How do you grip a protein surface where greasy side chains sit right beside charged ones? This site on a 3'-5' exonuclease from Nakamurella mixes helical valines, leucine and tryptophan with arginines and an aspartate, next to a loop near the N-terminus. Our binder is a nanobody, numbered sequentially along its chain. All structures and binding effects here are computed, not measured, and may be mistaken.

Target: MPTGTAPVDGPACLTPEQAVQWATTMLRPGVALVIGISIPTGSAAATEIAVLDTDGRVRAHDWLGEGSSRALHTMVQAVGSRHLLAYNAANVRDWVVVDALRAGVRVGPLADPRRWGCIMRARSMALGTPDRLYPLGTTRGAVAAAGQALTLVQDIAQRRAIGGSAGTDVGRAAPG

Starting nanobody: EVQLVESGGGLVQAGGSLRLSCVASGITISNDLLAWYRQPPGNERDWVATIFKFGTEYADSVKGRFTVSRDNAKNTLYLQMNSLEPEDTATYYCWDADYNIWGQGTLVTVSS

Here is the predicted structure of the unmutated complex.
Amino acid sequence: MPTGTAPVDGPACLTPEQAVQWATTMLRPGVALVIGISIPTGSAAATEIAVLDTDGRVRAHDWLGEGSSRALHTMVQAVGSRHLLAYNAANVRDWVVVDALRAGVRVGPLADPRRWGCIMRARSMALGTPDRLYPLGTTRGAVAAAGQALTLVQDIAQRRAIGGSAGTDVGRAAPG
Amino acid sequence: EVQLVESGGGLVQAGGSLRLSCVASGITISNDLLAWYRQPPGNERDWVATIFKFGTEYADSVKGRFTVSRDNAKNTLYLQMNSLEPEDTATYYCWDADYNIWGQGTLVTVSS
Repeated sequence: MPTGTAPVDGPACLTPEQAVQWATTMLRPGVALVIGISIPTGSAAATEIAVLDTDGRVRAHDWLGEGSSRALHTMVQAVGSRHLLAYNAANVRDWVVVDALRAGVRVGPLADPRRWGCIMRARSMALGTPDRLYPLGTTRGAVAAAGQALTLVQDIAQRRAIGGSAGTDVGRAAPG
Repeated sequence: EVQLVESGGGLVQAGGSLRLSCVASGITISNDLLAWYRQPPGNERDWVATIFKFGTEYADSVKGRFTVSRDNAKNTLYLQMNSLEPEDTATYYCWDADYNIWGQGTLVTVSS
């Protein structure tokens, strides 16, 4: 690995018990928002995005890529004081930043990995297999993706079963 | 020590072409979200083009004329600029979003 490897989205490498504590902290009211996206498979890729409170309430649900979006503005307003959680957060963050650039929205802290939390990595850490990646499974749309991701955080915090498909390479097909 | 260094700017006639380079050192940029911005004289810095893991995107004003690319073996980001117009005159900067670092800029001047 070359020196100067990019910062990764949170959390840092955790033991399974630390992952449970992380999930519990993220679920406290006002601490985090959960971001889901869905990328259409067609050539006219407008990113579907949903922003949820940790109690499951939908704060914003938009299509990105054609102009400014209430979801992007919600995240910009929140990112100074809240964590942004997503399944495979590095990929979700990249899509959000690209759409913010296209929309002329100031990207600022949205691009900072330290403001994000990766539920996929937290799941791997909670399972004691930090080097394995577990796919989210099939979702239909951004609200469902965010909801399933939120359910995983709740399951980690409650020490429920969170295993699933064996780990796979997620290099291309981040959420969607 | 992490740094981005742009080069390739200069004076060019309208309708001409230039290729800008942004060489990264101290980091590997192969999967990073990378962008070109430009700052016209006396104006704000404007987004131009982005390359990331899943593709490329362009500002409307440059779409079809500019191409962003990356050479992982040289750890270098490129901007191929064709059909240049006087309105493309600006200092061009590269940005690595993952590290939140900028290069020092390279000046492009397009004369009538």

Each candidate is built from, and compared with, the best design so far, called the reference.

Problem: Up, down or flat: how does p.Phe54Tyr affect predicted binding?

Solution: Down, sharply. Binder Phe54, in CDR2, rests against target Asn91 and Trp95, and with tyrosine there is no reliable docking. The added hydroxyl may be hard to accommodate there.

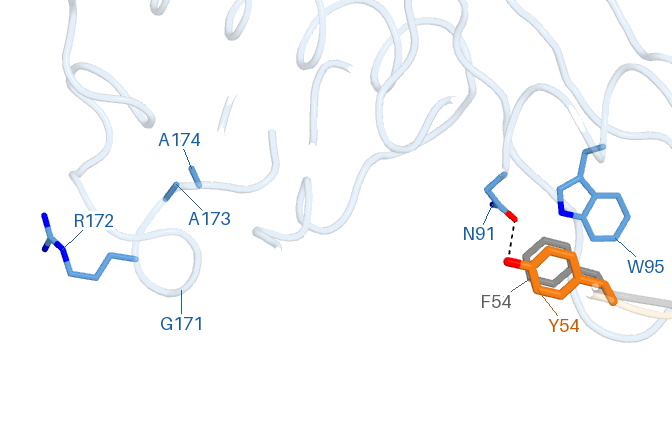
The p.Phe54Tyr site, with the old side chain gray, the new one orange, and target residues including Asn91 and Trp95 blue. Throughout, dashed lines are the polar contacts of just the one model drawn; a bond that most other predictions lack is treated as absent in the text.

Problem: Is p.Trp95Arg predicted to make the binder stick better?

Solution: No, much worse. The binder's own Trp95, in CDR3, lies against target Val107 and Ala111. Arginine leaves no convincing complex, plausibly because it brings a charge to a nonpolar patch.

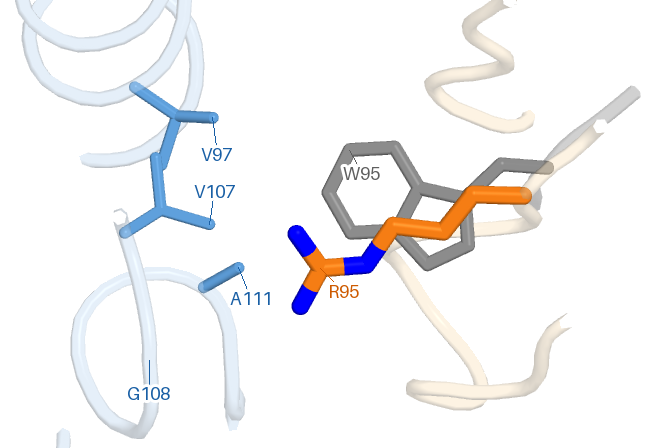
The p.Trp95Arg site, with target Val97, Val107, Gly108 and Ala111.

Problem: Should we expect p.Glu57Asp to boost binding?

Solution: Yes, a boost is predicted. Binder Glu57, in CDR2, touches target Val98 and forms a salt bridge with target Arg102. Aspartate, one methylene shorter, gives up the packing but keeps the bridge, while binder Trp95 gains contact with target Leu101. Perhaps the shorter link lets the surfaces settle together. This becomes the reference.

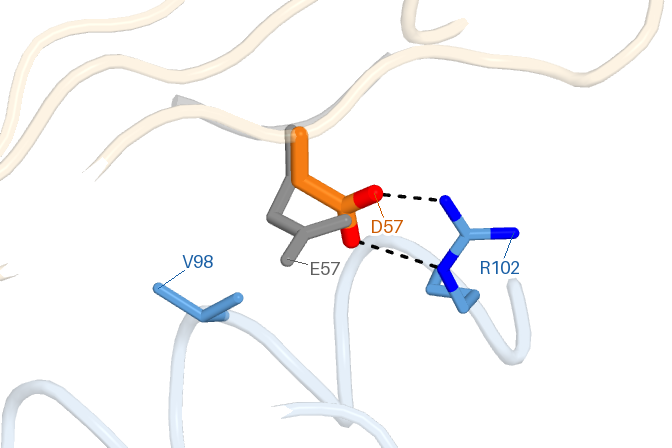
The p.Glu57Asp site, with target Val98 and Arg102.

Problem: Do p.Phe54Leu and p.Asp57Ser together send predicted binding up, down or nowhere?

Solution: Far down, with no dependable placement. The binder loses both the ring against target Asn91 and Trp95 and the charge facing target Arg102. Either loss could be responsible.

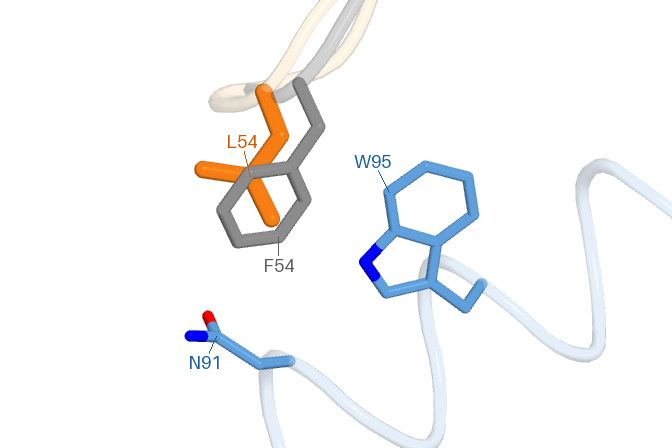
The p.Phe54Leu site, with target Asn91 and Trp95.

Problem: Does pairing p.Tyr58Phe with p.Trp95Tyr improve the modelled grip?

Solution: Yes, it does. Binder Tyr58 has no lasting contact, whereas Phe58 hydrogen-bonds through its backbone to target Arg102. Binder Tyr95 only grazes target Val107 and Gly108, giving up tryptophan's packing against Leu101 and Val107, while binder Asn100 now meets Gly108. The new contacts may outweigh the loss, but neither mutation can be credited alone. Both enter the reference.

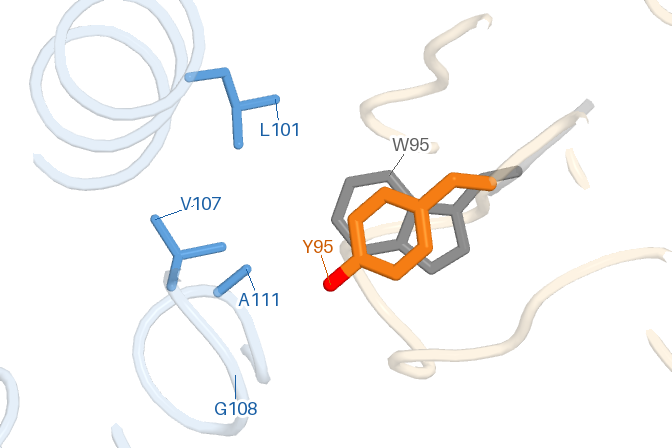
The p.Trp95Tyr site, with target Leu101, Val107, Gly108 and Ala111.

Problem: Should we expect a boost from p.Gly26Thr with p.Asp57Glu?

Solution: No, expect a steep decline. Binder Gly26, in CDR1, has no regular partner, Asp57 pairs with target Arg102, and the candidate finds no trustworthy fit. Glutamate makes that same bridge in the starting design, so the contacts do not explain a drop this large.

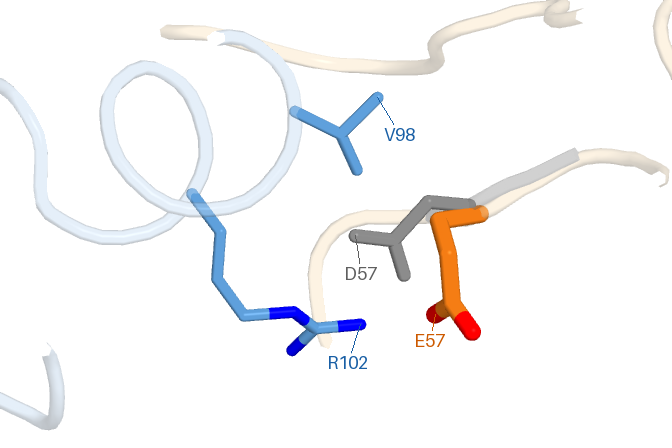
The p.Asp57Glu site, overlaid on the reference pose beside target Val98 and Arg102.

Problem: Up, down or flat: what is predicted for p.Asp57Met?

Solution: Down, by a lot, and the docking becomes uncertain. Neutral methionine cannot keep the salt bridge to target Arg102, which probably contributes.

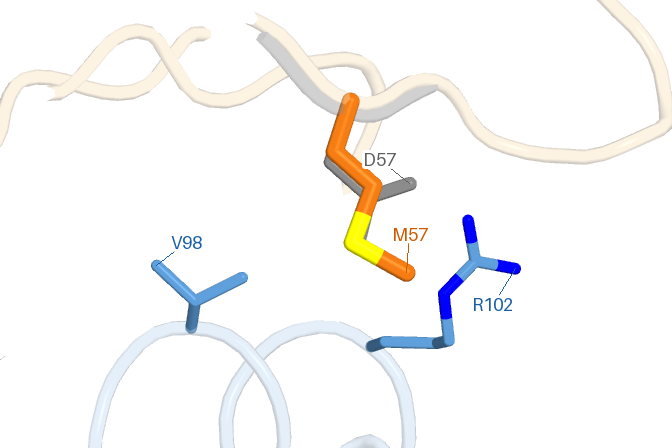
The p.Asp57Met site, overlaid on the reference pose beside target Val98 and Arg102.

Problem: Are p.Tyr95Trp and p.Ala97Val together predicted to make the binder stick better?

Solution: Yes, modelled binding improves. The restored binder Trp95 leans on target Leu101. Binder Val97 brushes target Arg93, Val97 and Ala111, as lightly as alanine touches its neighbours. The nanobody also shifts: its Tyr99 gains target Ala6, its Asn100 leaves target Gly108, and its Asp98 nears the like-charged target Asp94. Better nonpolar packing may explain the net gain, though the two effects cannot be separated. Both mutations carry forward.

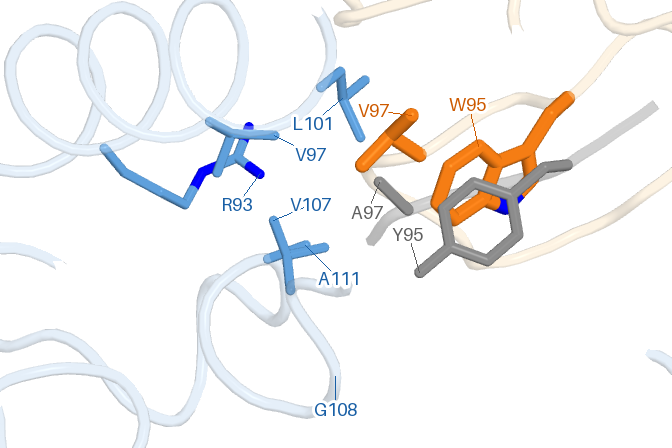
The p.Tyr95Trp and p.Ala97Val sites, with target residues including Arg93, Val97, Leu101 and Ala111.

Problem: Is a boost likely from p.Leu33Asp plus p.Phe54Leu?

Solution: No, expect a large decline and no well-defined complex. Binder Leu33, in CDR1, covers target Asp94, Val97 and Val98. Aspartate would put a negative charge beside another and against two valines, a likely penalty, although the binder also loses its Phe54 ring.

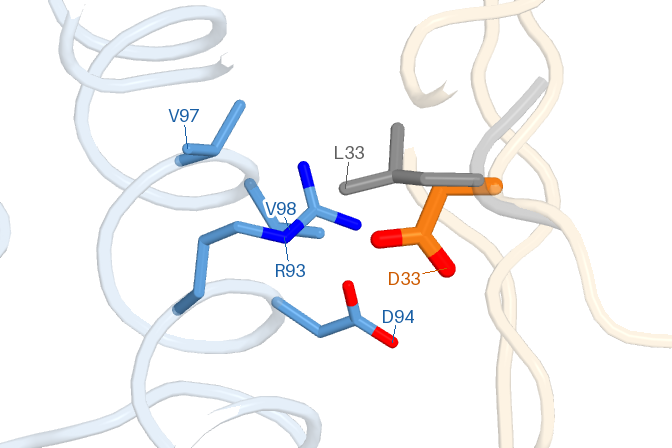
The p.Leu33Asp site, overlaid on the reference pose beside target Arg93, Asp94, Val97 and Val98.

Problem: Which way, if any, do p.Asp32Tyr and p.Asp98Ser move predicted binding?

Solution: Steeply down, with no credible docking. Serine removes binder Asp98's possible repulsion with target Asp94, but also its salt bridge to target Arg93. Binder Asp32 has no persistent contact, yet a bulky tyrosine there could do separate harm.

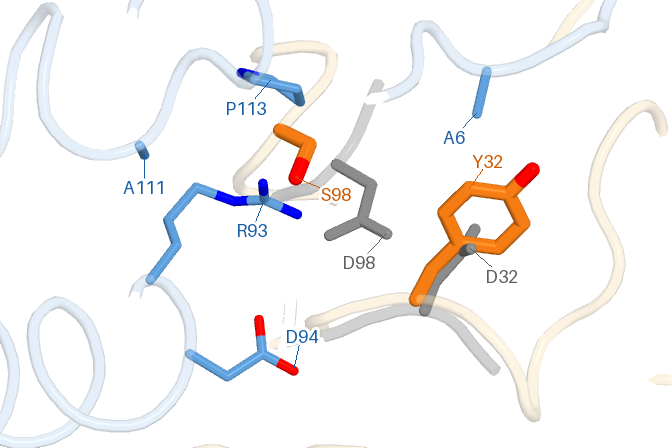
The p.Asp32Tyr and p.Asp98Ser sites, with target residues including Arg93 and Asp94.

Problem: Does p.Leu33Ile with p.Val97Ala tighten the modelled grip?

Solution: No, it weakens greatly, and the placement is unresolved. Isoleucine branches closer to the backbone than leucine and may fit poorly over target Asp94, Val97 and Val98. Alanine also trims a lightly contacting binder side chain, so the cause is ambiguous.

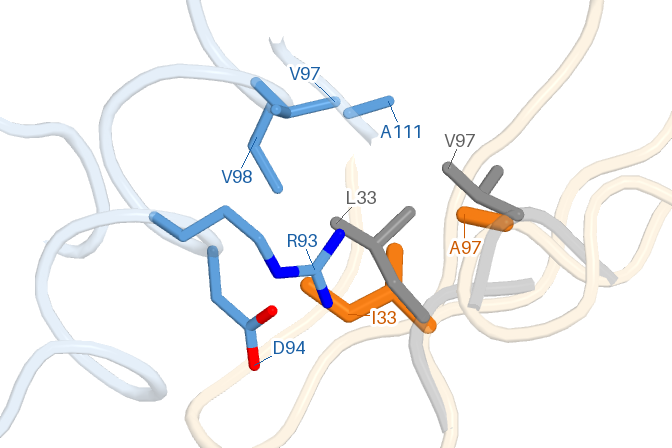
The p.Leu33Ile and p.Val97Ala sites, overlaid on the reference pose near target Asp94, Val97, Val98 and Ala111.

Problem: Should we expect p.Phe52Met to boost binding?

Solution: No, expect a severe drop. Binder Phe52, in CDR2, presses against target Asp94, Trp95 and Val98. Methionine yields no reliable complex, suggesting that a flexible nonpolar chain cannot replace this flat ring.

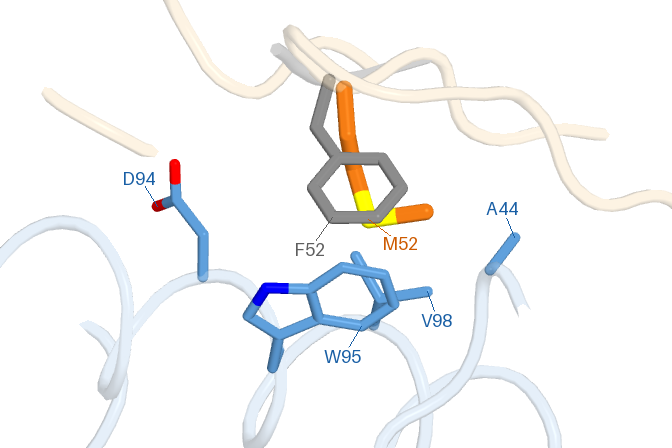
The p.Phe52Met site, overlaid on the reference pose beside target Ala44, Asp94, Trp95 and Val98.

Problem: Up, down or flat: how do p.Val97Gln and p.Tyr99Trp affect predicted binding?

Solution: Far down, without a settled fit. Binder Tyr99 lies along target Thr5, Ala6 and Pro7, where tryptophan may be too bulky. Alternatively, polar glutamine may sit badly near target Val97 and Ala111.

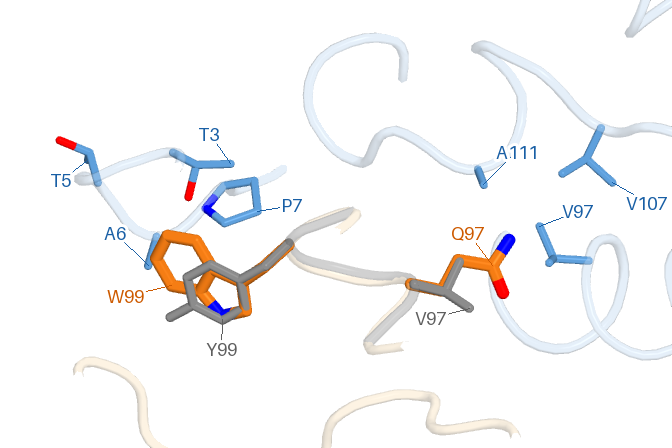
The p.Val97Gln and p.Tyr99Trp sites, overlaid on the reference pose near target Thr5, Ala6, Pro7, Val97 and Ala111.

Problem: Is the binder predicted to stick better with p.Asp57Tyr and p.Tyr99Met?

Solution: No, worse. It still docks, in a shifted position. Binder Tyr57 lies against target Val98 and Arg102 without a salt bridge, so docking does not strictly require one. Binder Met99 meets target Gly4 instead of Thr5, Ala6 and Pro7, and binder Trp95 loses target Leu101. Any of these changes could contribute.

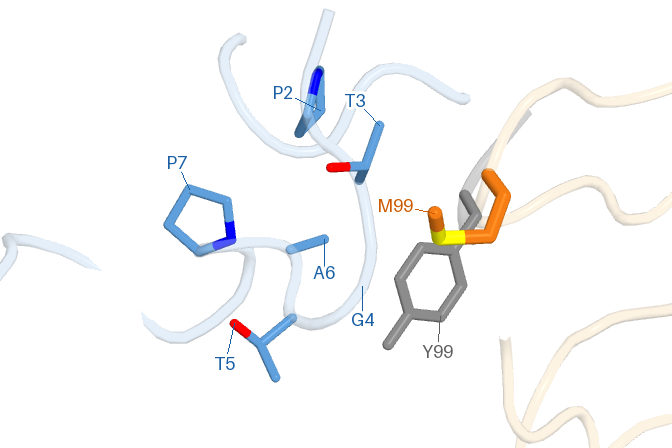
The p.Tyr99Met site, with target residues Pro2 through Pro7.

Problem: Should we expect a gain from p.Leu33Asn with p.Phe54Trp?

Solution: No, expect a heavy loss, with no clear binding position. Asparagine brings a polar amide to target Val97 and Val98, while tryptophan may crowd target Asn91 and Trp95. Their effects cannot be told apart.

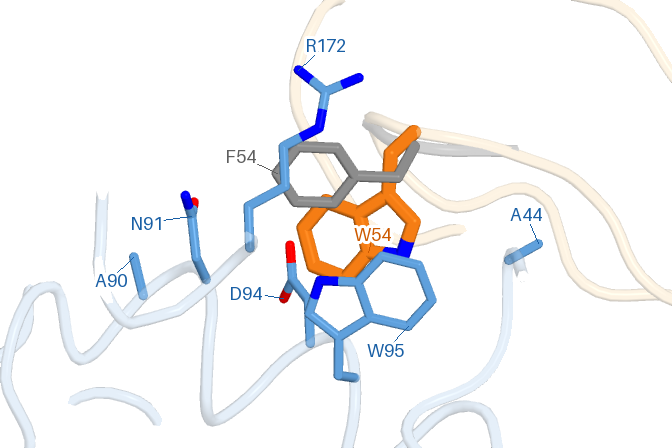
The p.Phe54Trp site, overlaid on the reference pose near target Asn91, Asp94 and Trp95.

The best design overall carries p.Glu57Asp, p.Tyr58Phe and p.Ala97Val, with its original Trp95 restored. It is predicted to bind far better than the starting nanobody, through a confidently modelled interface.

Final nanobody: EVQLVESGGGLVQAGGSLRLSCVASGITISNDLLAWYRQPPGNERDWVATIFKFGTDFADSVKGRFTVSRDNAKNTLYLQMNSLEPEDTATYYCWDVDYNIWGQGTLVTVSS

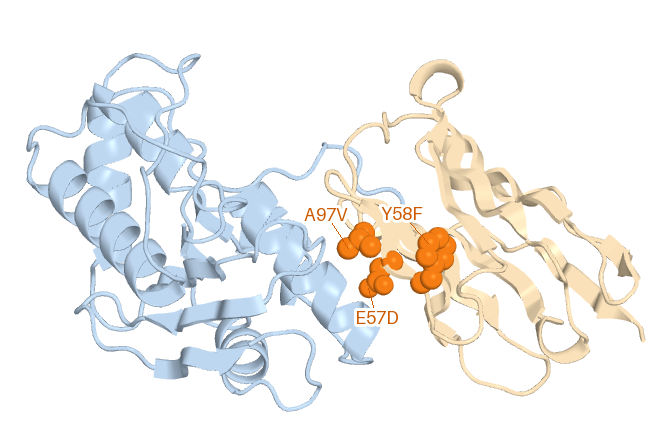
The final complex, with the target pale blue, the binder pale orange, and side chains that differ from the start as orange spheres.

So what does this target want? The predictions favor a closely fitted nonpolar centre: binder Leu33 over target Val97 and Val98, binder Phe52 and Phe54 against target Trp95, and binder Trp47 and Trp95 on target Leu101. Around it, they favor polar partners: binder Asp57 for target Arg102, binder Asp98 for target Arg93, and binder Lys53 for target Asn91, with binder Tyr99 along the target's N-terminal loop. Binder Trp47 and Lys53 are never varied, while Phe58 and Val97 arrive in paired mutations and make no firm final contacts, so their individual worth is uncertain.

The clearest things to avoid in the binder are methionine at 52 or 57, tyrosine at 54 and arginine at 95. Paired mutations also caution against replacing Leu33, Asp98 or Tyr99. Overall, the predictions favor keeping the shapes of the central nonpolar side chains and offering each flanking target arginine a short acidic partner.